Target, a DUF5666 domain-containing protein from Thalassomonas (possibly one domain of it): MLCAISLSSAAMAGSYQYGKVSELITEGDRVTFQLDTANGVDIRDESCNGATLNFVIDFNSKATAQIMYQTALESKRDGINIGVNGAGNCGPGGEFEQVDTIAR

Starting binder, a nanobody (VHH): QWQLVESGGGLVQAGGSLRLSCTASGFTVSSVNMGWYRQTAGNEREWVALILPSGKAGYADSVKGRFTISRDNAKNTVYLQMNSLKPEDTAVYYCTAMLYDTPTGRYEIYWGQGTPVTVSS

Modelled complex:
């Protein structure tokens, strides 16, 4: 196995999805959500995702968590498409991919 | 101040090919998500293709096997090679980029002005 020595970079970003938030759950110090990508983009990274991809915003680890949450909530409420880059690793509990970036 | 300039659209007969170009200024195409969407009259914009900074590409099912997205970093340009074109591929094609917007403090999806493609039967 060859591991490149890597600096943190956008080139190592995880999954990318573009779509509308279909499920959004606030729970303790985190928010999790799922995108409906039937008419959007679904490019999955295998490092932290089973058959159902959910993203997690960890409010303890991201200075921009509130802005990310607001963007996801707008999508859920208003039916707007958003783009989500995953970080390529799992959040606490190991089951959901951490959000790196959200764009509308 | 970013700019996306699409070109290469036009009229083509079914079965033909076109290559769309999107030249960017103000940012580097290899550093952001770049993509193509299309829109027909009376419909929402439909995703066509996306290329990530890693070089990983994704395609809508309706174009898979016929369209190829690529980039030329030296020219700061993204291409959409469209082969085996069908009348249902008729649309305005938009280049997109996912860019950080300093005033809002968040990433936004920016759109070019579009290049029309007409595929005649």
């Amino acid at each position: 196995m060859l591991c490149a020595i890597s600096l943190s970079s956008a080139a190592m970003a995880g999954s990318y999805q573009y779509g509308k938030v279909s499920e959004l759950i606030t729970e303790g110090d985190r928010v999790t959500f799922q995108l409906d990508t039937a008419n959007g983009v679904d490019i999955r990274d295998e490092s932290c995702n089973g058959a159902t991809l959910n993203f997690v915003i960890d409010f303890n680890s991201k200075a921009t968590a509130q802005i990310m949450y607001q963007t996801a909530l707008e999508s859920k409420r208003d039916g707007i498409n958003i783009g989500v880059n995953g970080a390529g690793n799992c959040g606490p509990g190991g089951e959901f991919e951490q959000v790196d970036t959200i764009a509308r | 101040q970013w700019q996306l300039v699409e070109s290469g659209g036009g009229l083509v007969q079914a079965g033909g090919s076109l290559r769309l170009s999107c030249t960017a200024s103000g940012f580097t195409v290899s550093s952001v998500n770049m993509g193509w969407y299309r829109q027909t009259a009376g419909n929402e914009r439909e995703w066509v293709a996306l290329i990530l900074p890693s070089g990983k590409a994704g395609y809508a099912d309706s174009v898979k096997g016929r369209f190829t997205i690529s980039r030329d970093n030296a020219k700061n340009t993204v291409y959409l090679q469209m082969n085996s074109l069908k009348p249902e591929d008729t649309a305005v094609y938009y280049c997109t980029a996912m860019l950080y917007d300093t005033p809002t403090g968040r990433y936004e999806i920016y759109w070019g002005q579009g290049t029309p493609v007409t595929v005649s039967s």

The target site spans strands (G14, Y16, Y18, K20, V41, I43, G83, N85, T101, I102, A103), loops (A13, G40, R44, D45, R104) and the helical residues I67, T71 and E74. Numbering is sequential along each chain and follows no antibody scheme.

Every structure and outcome here is computed rather than measured. Each round makes substitutions in the running best, initially the starting nanobody, which cannot be reliably placed on the target.

## Round 1: S31V, M98Y, Y107M

The S31V, M98Y, Y107M variant is predicted to engage the target less strongly than the running best. CDR1 loses a hydroxyl, while CDR3 gains one aromatic ring and loses another. Neither design has a dependable pose, and no single substitution can be blamed.

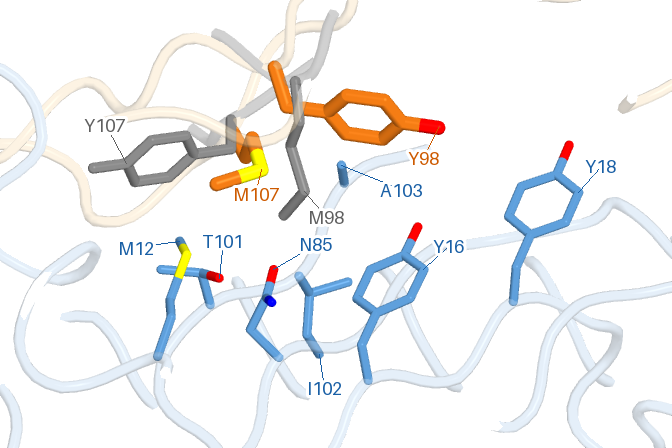
M98Y and Y107M (old side chains gray, new orange) with target M12, Y16, Y18, N85 and T101 to A103 (blue). Each close-up shows one of several predicted models, with close polar atoms joined by dashes; a bond that most other predictions lack is treated as absent in the text.

## Round 2: L50W

Note on L50W: it weakens predicted affinity. Tryptophan may be too bulky for this CDR2 position, though there are no trustworthy contacts to confirm that. Leucine stays.

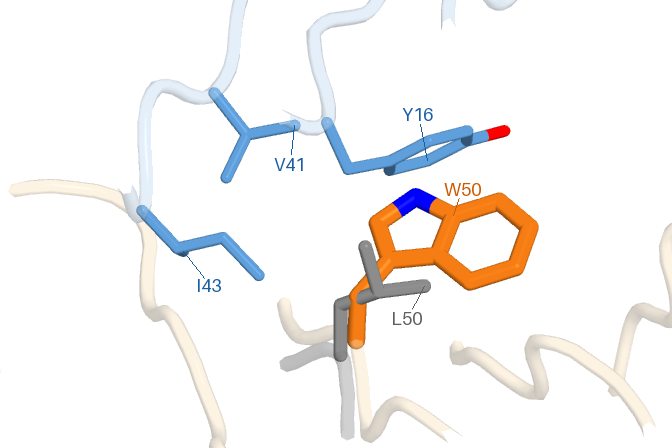
L50W with target Y16, V41 and I43.

## Round 3: R106Q

R106Q versus the running best: equivalent in predicted binding. CDR3 loses a positive charge, but with the binder's placement unresolved, this says little about arginine's role. R106 stays.

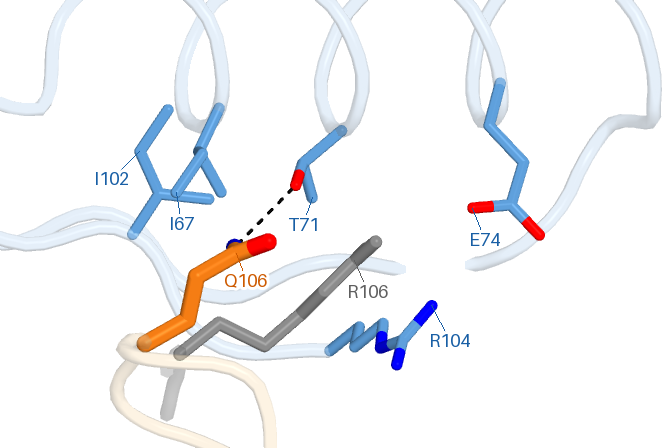
R106Q with target I67, T71, E74, I102 and R104.

## Round 4: N33G

Our calculations estimate that N33G diminishes binding. Glycine removes an amide from CDR1 and loosens the backbone. Either could matter, but the poses are too uncertain to tell. N33 stays.

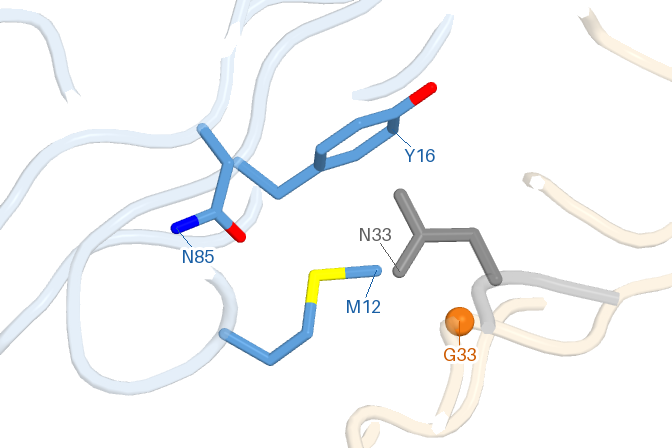
N33G with target M12, Y16 and N85.

## Round 5: E108K

With E108K in place, predicted binding is about the same as for the running best. This CDR3 charge reversal leaves the binder without a settled position and is not kept.

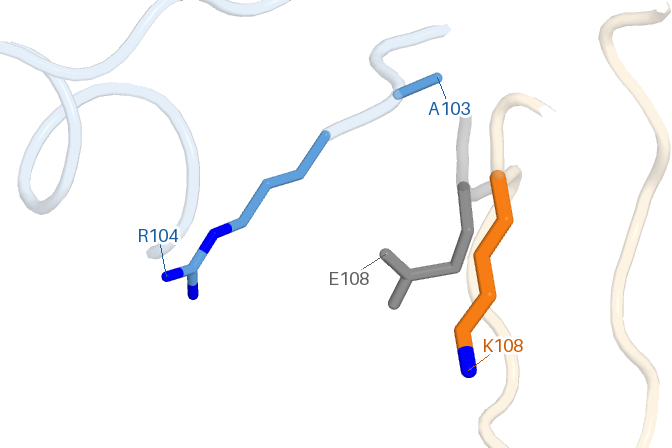
E108K with target A103 and R104.

## Round 6: G105I

The G105I variant is expected to engage the target about as strongly as the running best. CDR3 gains a branched hydrophobic side chain, with no reliable contacts before or after. Glycine stays.

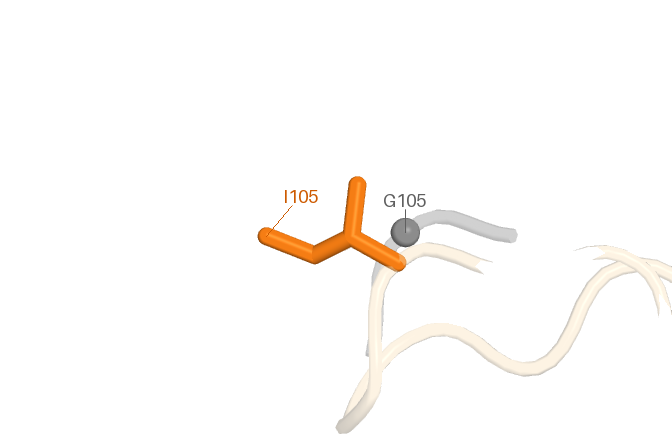
G105I, with no target residue near enough to draw.

## Round 7: I109D

Note on I109D: it leaves predicted affinity essentially as is. A hydrophobic CDR3 residue becomes acidic, but without a defined interface there may be little to lose. I109 stays.

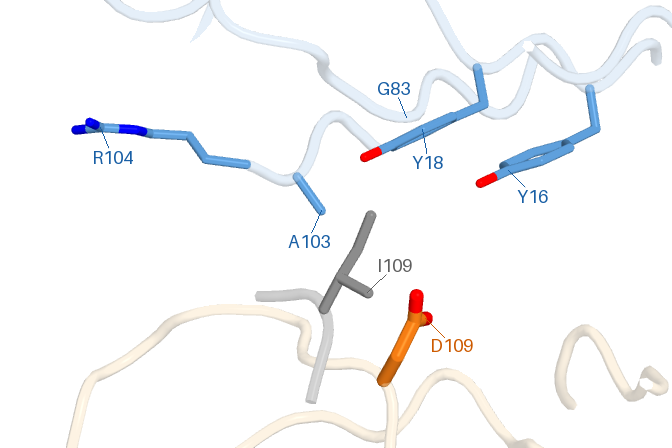
I109D with target Y16, Y18, G83, A103 and R104.

## Round 8: L99V

L99V versus the running best: equivalent, as modelled. The original leucine in CDR3 has no assignable contacts, and the shorter valine makes no consistent contact with the target. The starting design remains the running best.

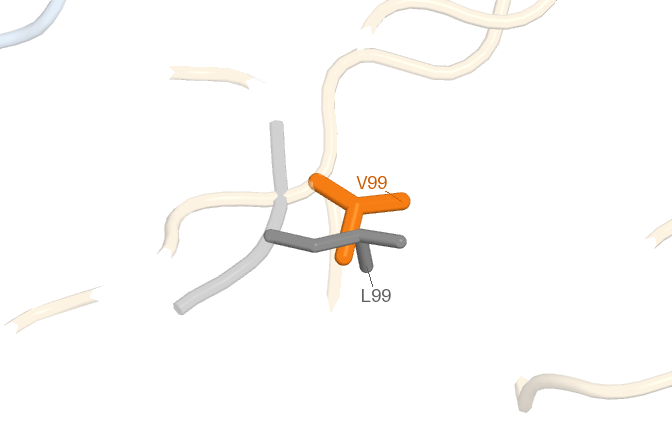
L99V, with no target residue in drawing range.

## Round 9: L50V, A57T, M98F

Our calculations estimate that L50V, A57T and M98F together boost binding greatly. The binder now adopts a defined pose. In CDR3, F98 rests against target Y16, G83, T101, I102 and A103. In CDR2, V50 only grazes target Y16, V41 and I43, and T57 brushes I43.

A rigid, nonpolar ring plausibly suits this patch better than flexible methionine, since the target's small G83 and A103 leave room beside its aromatic Y16. The contacts point to F98, but no variant separates the three substitutions. All are carried forward.

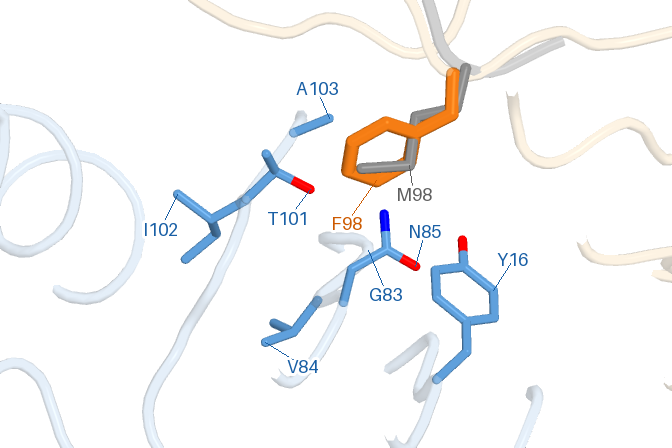
M98F with target Y16, G83, V84, N85 and T101 to A103.

## Round 10: G58E, F98H, Y107L

With G58E, F98H and Y107L in place, predicted binding is far weaker than for the running best. Beforehand, G58 in CDR2 lightly touches target I43, F98 covers the patch beside target Y16, and Y107 in CDR3 lies against target T101 and A103. Afterward, the pose is uncertain.

Glutamate brings charge near a hydrophobic residue, histidine is smaller and more polar than phenylalanine, and leucine lacks tyrosine's flat face. Any of these could contribute, and none is kept.

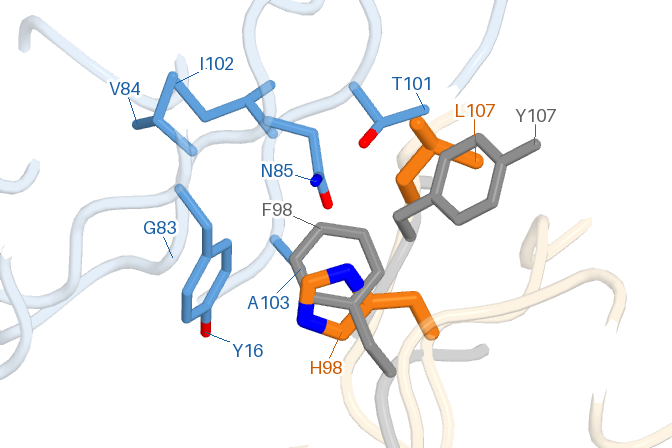
F98H and Y107L with target Y16, G83, V84, N85 and T101 to A103.

## Round 11: N33H

The N33H variant is predicted to engage the target far less strongly than the running best. N33 in CDR1 sits against target Y16 and hydrogen-bonds to target N85, whereas the histidine variant has no dependable pose. Since glycine also loses in round 4, the position seems to need asparagine's particular size and polar geometry. N33 stays.

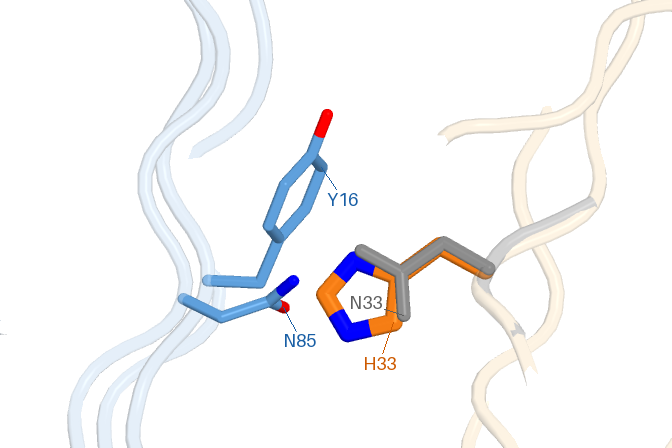
N33H, laid onto the earlier design's pose, with target Y16 and N85.

## Round 12: K56R

Note on K56R: it improves predicted affinity. Lysine at this CDR2 position leans on target I43, while arginine hydrogen-bonds to the backbone of target R44. The charge is unchanged, so the gain probably reflects the guanidinium group's longer reach and multiple donors, which suit backbone carbonyls. R56 is carried forward.

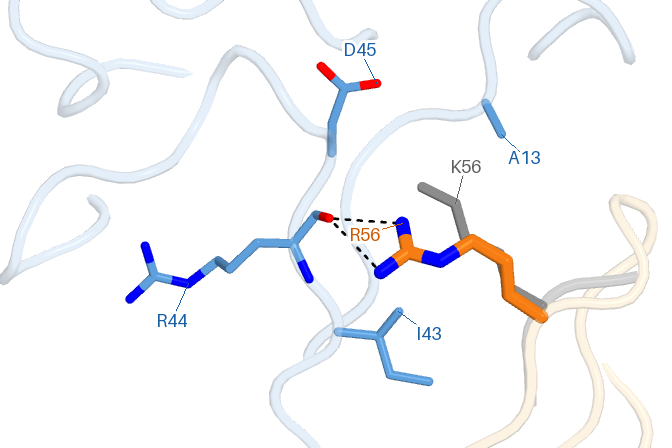
K56R with target A13, I43, R44 and D45.

## Round 13: I109R

I109R versus the running best: far weaker in predicted binding. I109 in CDR3 nestles against target Y18, A103 and R104, and shares a backbone-to-backbone hydrogen bond with R104. With arginine, the binder can no longer be placed reliably.

Lost hydrophobic packing and repulsion from target R104 are plausible causes. Aspartate's apparent harmlessness in round 7 may reflect a binder with no established interface to disrupt. I109 stays.

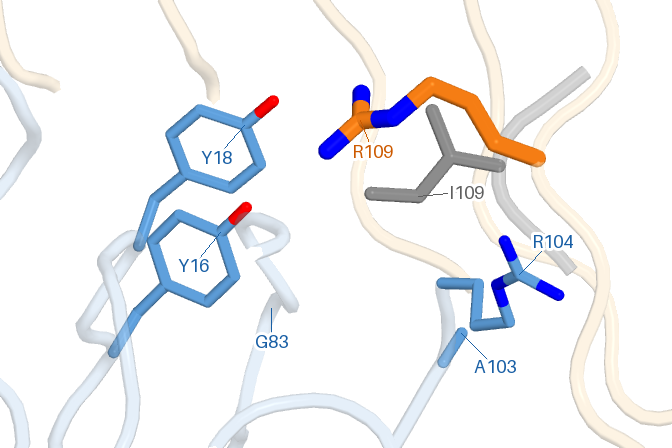
I109R with target Y16, Y18, G83, A103 and R104.

## Round 14: S54D

Our calculations estimate that S54D boosts binding. Serine and aspartate both merely skim target A13, so this CDR2 residue's own contacts do not explain the gain. Nearby, however, binder R56 gains a hydrogen bond to the backbone of target G14 and packing against target I43. Aspartate may help orient the arginine through its opposite charge. D54 is carried forward.

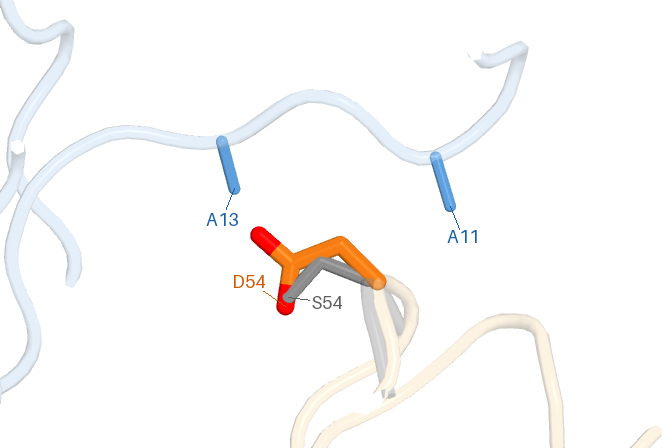
S54D with target A11 and A13.

## Round 15: R56W

With R56W in place, predicted binding is far weaker than for the running best. R56 now hydrogen-bonds to the backbones of target A13, G14 and R44 while lying along target I43. The tryptophan variant has no settled pose. Its rigid ring carries only one donor and probably cannot bridge these segments, which also fits arginine's advantage over lysine's single amino group. R56 stays.

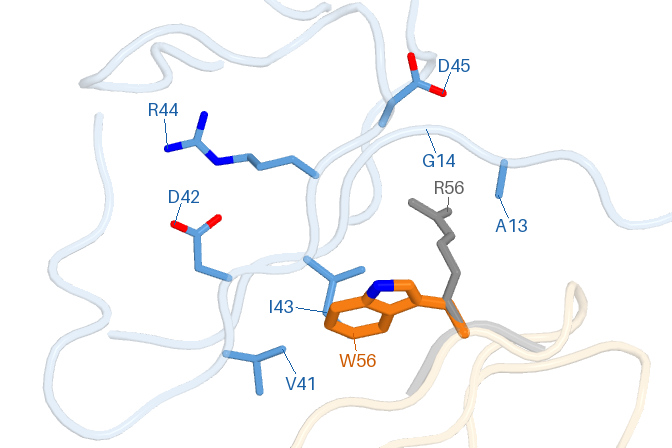
R56W, laid onto the earlier design's pose, with target A13, G14 and V41 to D45.

## Round 16: G105L

The G105L variant is expected to engage the target about as strongly as the running best. Both glycine and leucine make only glancing contact with target I67. As with isoleucine in round 6, extra bulk adds nothing, perhaps because this CDR3 position lies at the rim. G105 stays.

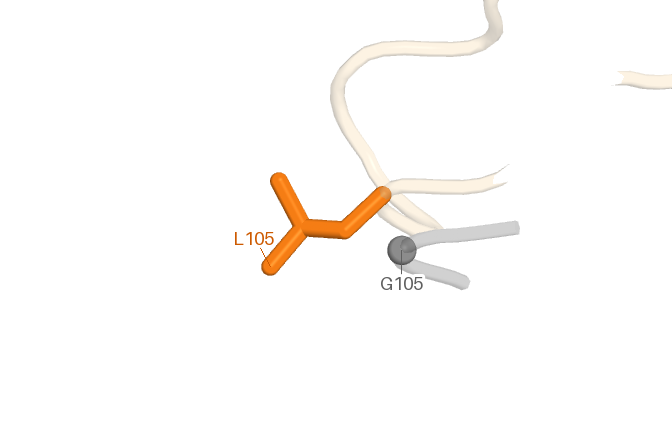
G105L, with no target residue close enough to show.

## The final design

The overall best is the round 14 design: QWQLVESGGGLVQAGGSLRLSCTASGFTVSSVNMGWYRQTAGNEREWVAVILPDGRTGYADSVKGRFTISRDNAKNTVYLQMNSLKPEDTAVYYCTAFLYDTPTGRYEIYWGQGTPVTVSS

It carries L50V, S54D, K56R, A57T and M98F. Its interface is modelled with confidence, and its predicted binding is far stronger than the starting design's.

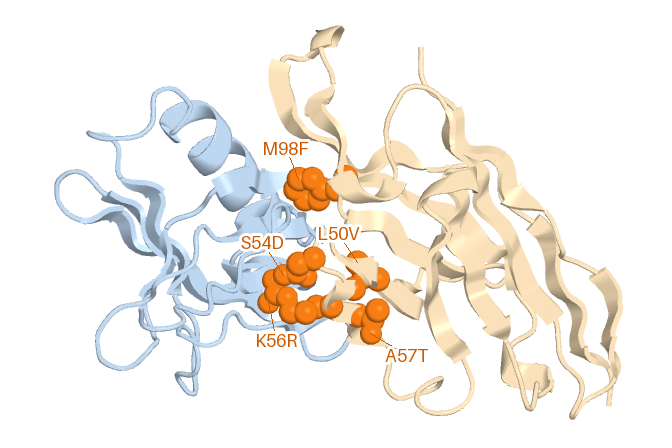
The final complex, with the target pale blue, the binder pale orange and side chains that differ from the start as orange spheres.

## What this target wants

The predictions favor aromatic and hydrophobic side chains across the target's strands. Binder F98 covers the patch around target Y16, G83 and A103, binder Y107 meets target T101 and A103, and binder I109 meets target Y18 and R104. Three untested binder residues extend this surface: framework Y37 and W47 against target Y18, and L52 against target Y16 and I43.

They also favor precise polar contacts: asparagine at binder position 33 for target N85, and arginine at 56 for the target backbone, apparently helped by aspartate at 54. Binder R106 forms a salt bridge with target E74 and a hydrogen bond to target T71, despite lying near the like-charged target R104, which pairs with binder E108. The value of these salt bridges is uncertain, since both binder positions are varied only before a pose emerges.

The predictions argue against glycine or histidine at binder position 33, tryptophan at 50 or 56, arginine at 109, and the combination of G58E, F98H and Y107L. Hydrophobic bulk at 105 brings no expected gain.